Mutating a Minibinder Against a Micrococcales Nitroreductase

The starting design was a 78-residue minibinder whose three helices lay against a nitroreductase from Micrococcales. All structures and effects on binding were computed rather than measured.

Target sequence: MALALSGRRWFPLWAIMHHDGRRSGTHYDTPVAVIPAMSTDIFLIGLPWGPKTNWARNVLAAGGATVTWKGRVHRATEPRLIDPKDAAALAKPLFRRVVGRFAASIVLTRP

Starting design: QSELEELVEELIRTAKDLPSGLSSSQARLALTILEEALSSKNPKLRKKARKYARKFRRMLKEAVKKEAEEEEEEEEEQ

The two are predicted to dock like this:
Amino acid sequence: MALALSGRRWFPLWAIMHHDGRRSGTHYDTPVAVIPAMSTDIFLIGLPWGPKTNWARNVLAAGGATVTWKGRVHRATEPRLIDPKDAAALAKPLFRRVVGRFAASIVLTRP
Amino acid sequence: QSELEELVEELIRTAKDLPSGLSSSQARLALTILEEALSSKNPKLRKKARKYARKFRRMLKEAVKKEAEEEEEEEEEQ
Repeated sequence: MALALSGRRWFPLWAIMHHDGRRSGTHYDTPVAVIPAMSTDIFLIGLPWGPKTNWARNVLAAGGATVTWKGRVHRATEPRLIDPKDAAALAKPLFRRVVGRFAASIVLTRP
Repeated sequence: QSELEELVEELIRTAKDLPSGLSSSQARLALTILEEALSSKNPKLRKKARKYARKFRRMLKEAVKKEAEEEEEEEEEQ
């Protein structure tokens, strides 16, 4: 609930990724950009720091994550890394250039 | 009226409300929207786009620095 305010419930490009450390179990809440995608069945999220980004590694290890987006909590599953060209193909046209410049992206299945 | 104009107005509101809270990817996405708005036929929208693009570039620089530090901290905790 409180985290929905940092993502603004009316703005579809901001979200909070909730994830736990792989060894420590420490809870983290990481603000992320959701890239508008051609499909409504996925979250497409850019990784400007690349595939070794800590929150993405935590999400991959857990097989999913809770995402606060548009003022609601979503359980997202089936996380996978994708390269910039595949991410660009999934993105809506306005956003293809920016997502293609990230070192990697992660896709999760939306409920 | 247009989807682009609405996105720019939402970005401006968000920037006013959360000046220190954007991630680097959020700032990059914001700049993509603002850069598209620089080609708008609406001169008021172009002027807003130039003004806020400077702000988001500064925010991107700060976010990149902050995220490099946070990634190192989280790595140490893993």

Residues belong to the binder unless assigned to the target. In helix 1, L11 rested against target F11 and W14, and D17 formed a salt bridge with target R8. In helix 2, Q26 hydrogen-bonded to the backbone of target V32, while L29 met target L13, I35 and F95. Helix 3 crossed target W49, then paired E71 with target N54 and E75 with target R57.

1. The first mutant combined S to L at position 24, S to M at position 25 and T to L at position 32, and underperformed the start in silico. S25 had hydrogen-bonded to the backbone of target A33, and methionine lacks serine's hydroxyl. The mutant could not be placed reliably, however, so the cause remained uncertain.

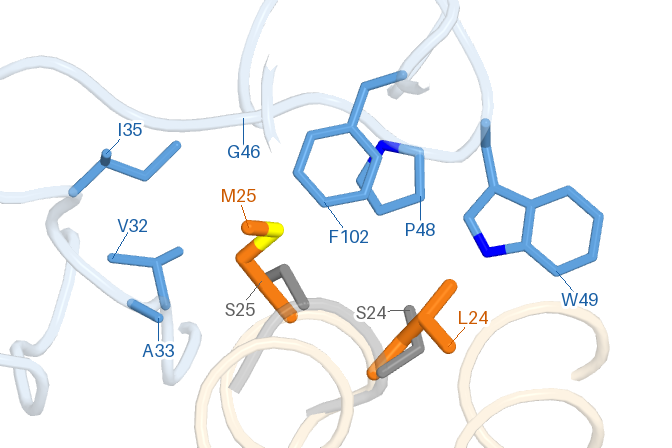
S to L at position 24 and S to M at position 25 (old side chains gray, new orange), with target A33, P48 and W49 (blue). Here and below, any dashes link polar atoms that lie close in one sampled model; only those that persist from model to model count as bonds in the text.

2. Changing E to I at position 67, E to N at position 71 and E to V at position 74 lowered predicted affinity. The glutamates had contacted target Y28, W49, T53 and N54. Lost hydrogen bonds may have mattered, but no dependable pose emerged.

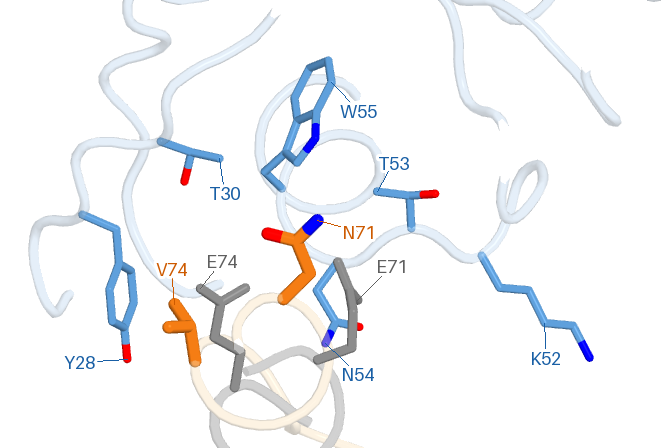
E to N at position 71 and E to V at position 74, with target Y28 and N54.

3. Together, D to N at position 17, E to I at position 36 and E to D at position 67 were predicted to be harmless. Their contacts with target R8, L94 and W49 faded, perhaps offset by a new salt bridge from E35 to target R101.

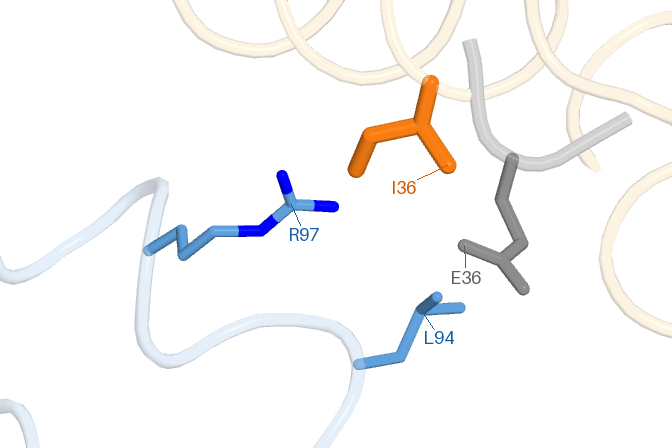
E to I at position 36, with target L94 and R97.

4. With L to I at position 29, predicted affinity was about the same. Isoleucine gave up target L13 but reached target A33, V98 and F102, apparently an even exchange of hydrophobic contacts. The start remained the running best.

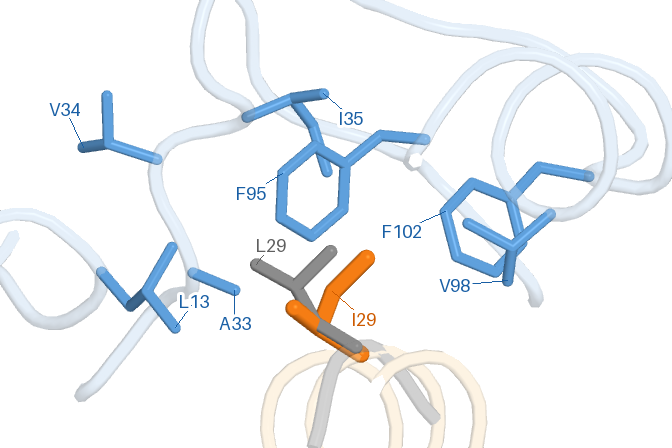
L to I at position 29, with target L13, I35 and F102.

5. L to M at position 4 was predicted to be very helpful. Leucine had made no lasting contact, whereas methionine reached target L94, plausibly through its longer, flexible chain. Helix 2 lost contacts with target L94 and F95 and gained others with target R101 and F102, including a hydrogen bond from R28 to the backbone of target R101. This mutant became the running best.

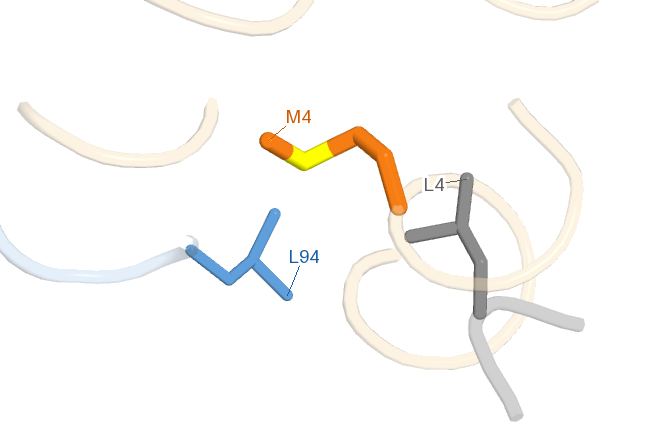
L to M at position 4, with target L94.

6. Predicted affinity was lower after E to Q at position 75. The neutral amide lost the salt bridge to target R57, suggesting that charge mattered here. E71 also lost some hydrogen bonding to target N54.

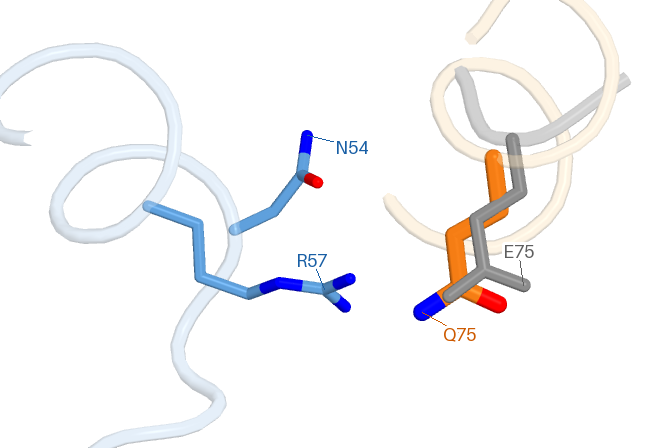
E to Q at position 75, with target N54 and R57.

7. A mutant with L to P at position 11, L to I at position 29 and I to M at position 33 greatly underperformed in silico. Position 11 lost target F11 and W14, position 29 lost target L13 and I35, and the binder shifted, although M33 added target F95. Proline may have distorted helix 1, but its effect was not isolated.

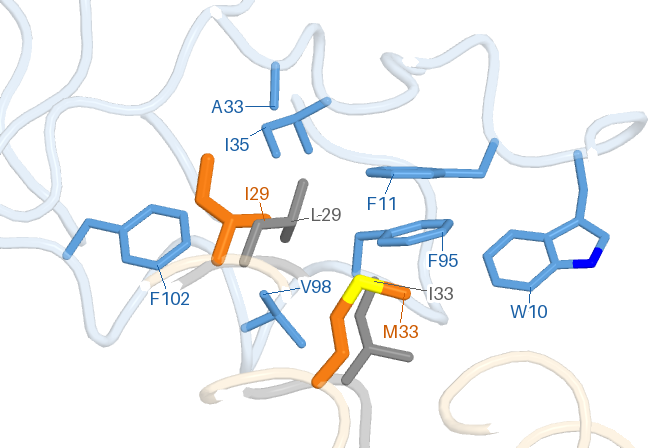
L to I at position 29 and I to M at position 33, with target F95 and F102.

8. E to D at position 75 was predicted to be harmful. Aspartate kept the charge but lost the bridge to target R57 and only grazed target N54. Taken with mutant 6, this suggested a need for both glutamate's charge and its reach.

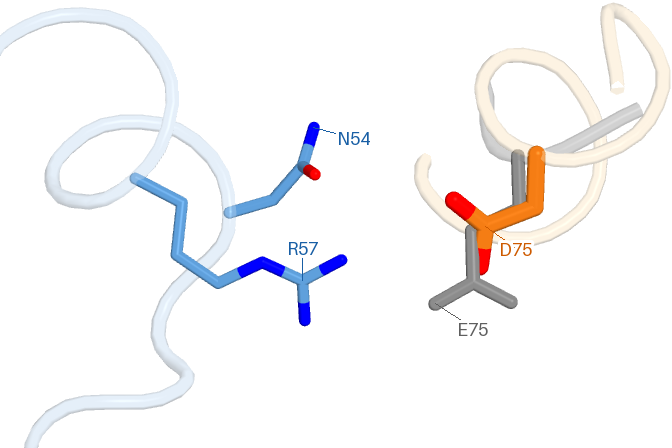
E to D at position 75, with target N54 and R57.

9. L to Q at position 18 made little difference to predicted affinity. This loop leucine had no stable target partner, and glutamine merely brushed target L5.

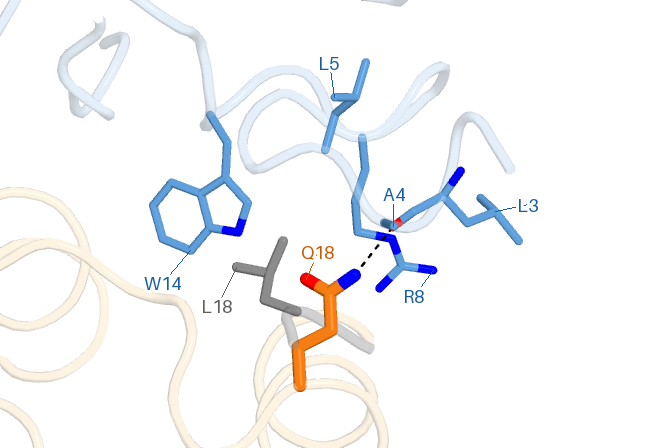
L to Q at position 18, with target L5 and W14.

10. Combining E to V at position 3, L to V at position 29 and Q to Y at position 78 gave much lower predicted affinity. V3 still met target L94, but the shorter V29 lost target L13 and I35, and Y78 lost the hydrogen bonds to target R22 and R23. Either loss could have contributed.

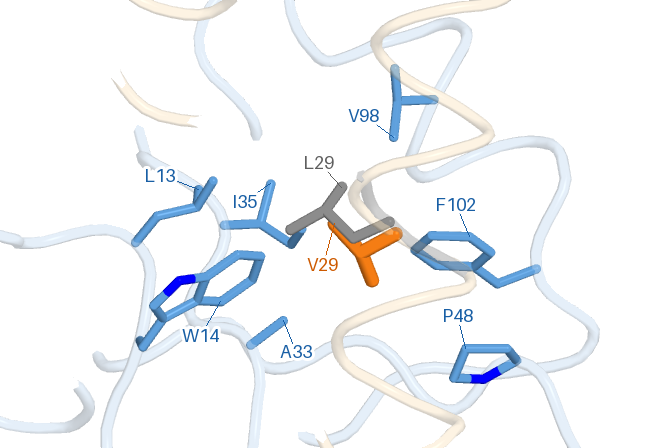
L to V at position 29, with target L13, A33 and I35.

11. The mutant carrying S to A at position 25, R to F at position 28 and E to Q at position 74 outperformed the running best in silico. A25 stayed against target P48, and Q74 beside target Y28 and N54. F28 gave up arginine's hydrogen bond and nestled among target P48, W49, R101 and F102. An aromatic ring may suit this ring-rich patch better than a positive charge beside target R101, though no mutation was tested alone. All three were carried forward.

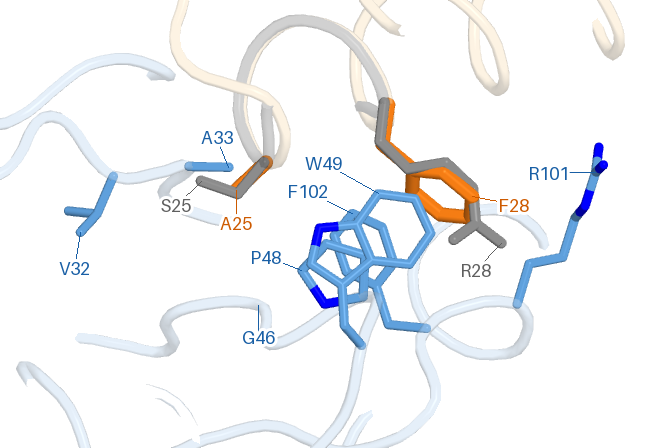
R to F at position 28 and S to A at position 25, with target P48, W49 and F102.

12. T to E at position 14, L to I at position 18 and T to V at position 32 were jointly predicted to be harmless. E14 retained target F11, I18 settled against target W14, and V32 added target V98. The extra contact brought no evident benefit, and the mutant was not kept.

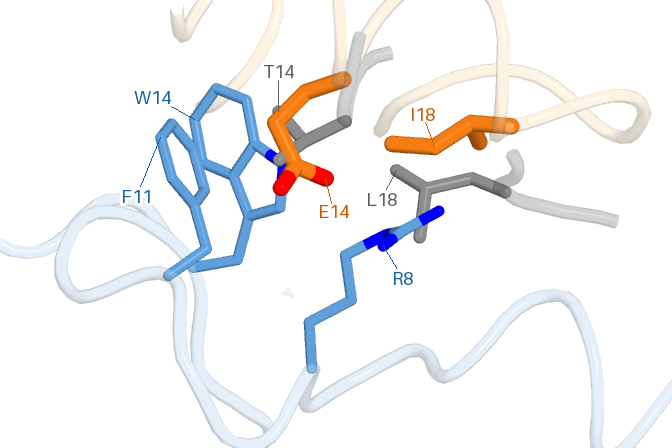
T to E at position 14 and L to I at position 18, with target F11 and W14.

13. T to W at position 14, A to L at position 25 and E to Q at position 36 were together predicted to be very harmful. Both larger side chains gained contacts, but L11 lost target W14, and S23 and Q26 lost contacts with target P31. Q36 also lacked the salt bridge to target R97. The added bulk may have displaced well-seated neighbours.

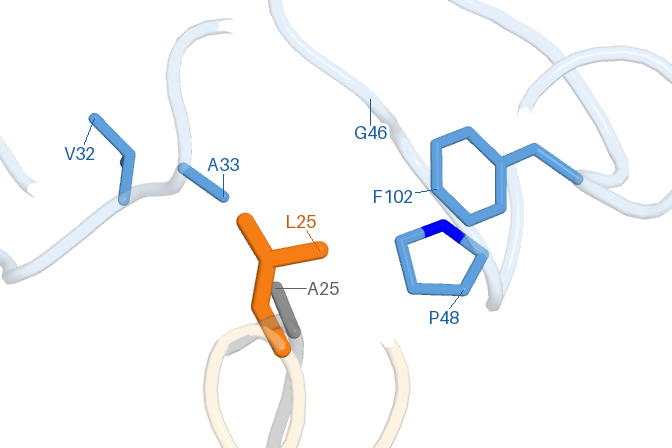
A to L at position 25, with target V32, A33 and P48.

14. On its own, L to I at position 18 left predicted affinity essentially unchanged. A glancing contact with target W14 became firmer, but apparently contributed little.

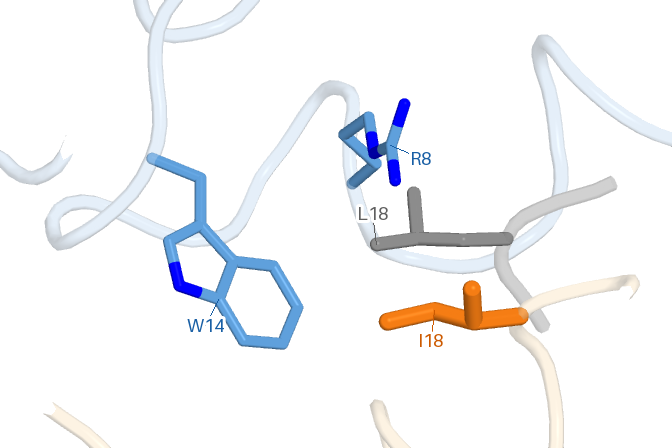
L to I at position 18, with target R8 and W14.

15. T to E at position 14, made alone, roughly matched the running best in silico. Glutamate kept target F11 and added target W14, perhaps through its nonpolar stem.

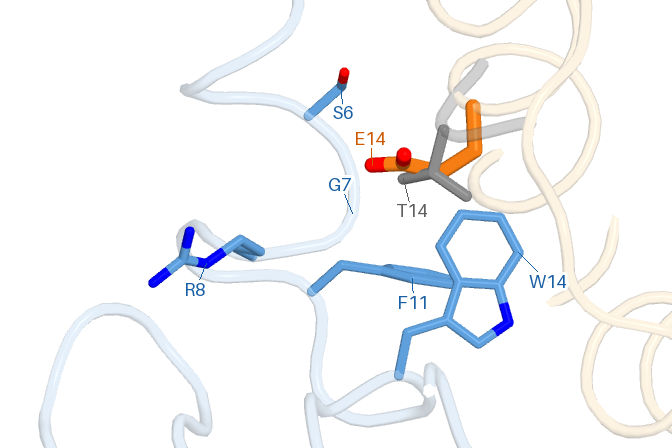
T to E at position 14, with target F11 and W14.

16. D to E at position 17, K to R at position 47 and M to L at position 59 were predicted to be harmless. E17 preserved the salt bridge to target R8, and the other two positions had no persistent target contact before or after.

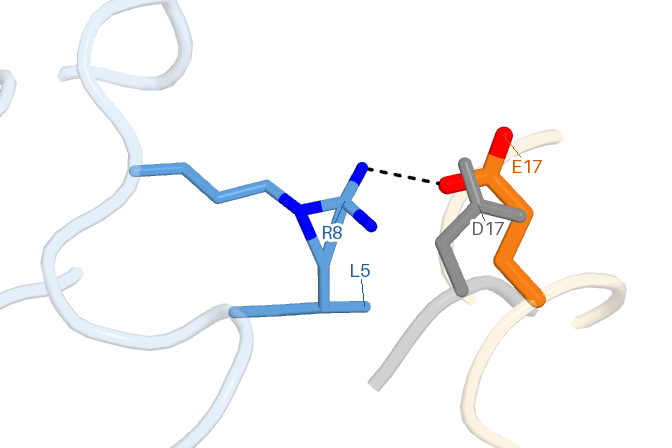
D to E at position 17, with target L5 and R8.

The best design overall was mutant 11, with far higher predicted affinity than the start. It carried L to M at position 4, S to A at position 25, R to F at position 28 and E to Q at position 74.

Final design: QSEMEELVEELIRTAKDLPSGLSSAQAFLALTILEEALSSKNPKLRKKARKYARKFRRMLKEAVKKEAEEEEEQEEEQ

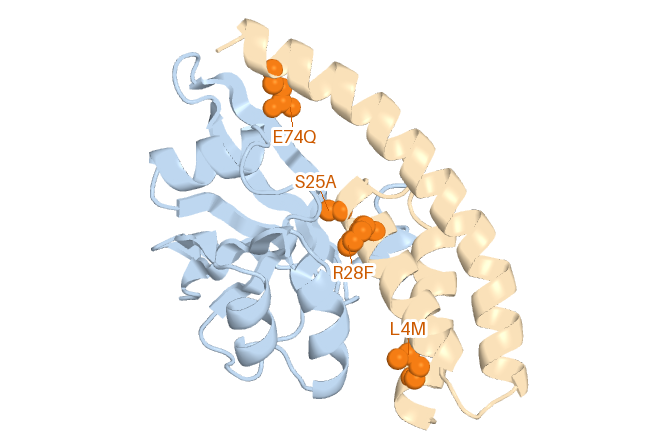
The final complex, with the target pale blue, the binder pale orange and mutated side chains as orange spheres.

For this target, the predictions favored well-fitted hydrophobic side chains: methionine at position 4 against target L94, leucine at 11 against target F11 and W14, and leucine at 29 against target L13 and I35, although isoleucine at 29 was tolerated in the starting design. Alanine at 25 and phenylalanine at 28, both beside target P48, were favored as a set with glutamine at 74.

Among polar contacts, the clearest preference was for glutamate at 75, facing target R57. The best design also retained hydrogen bonds from Q26, E71 and Q78 to target V32, N54 and R22, respectively. The predictions argued against shortening or neutralizing E75 and, less certainly because the mutations came in groups, against proline at 11, bulk at 25, valine at 29 and replacing E71 or Q78.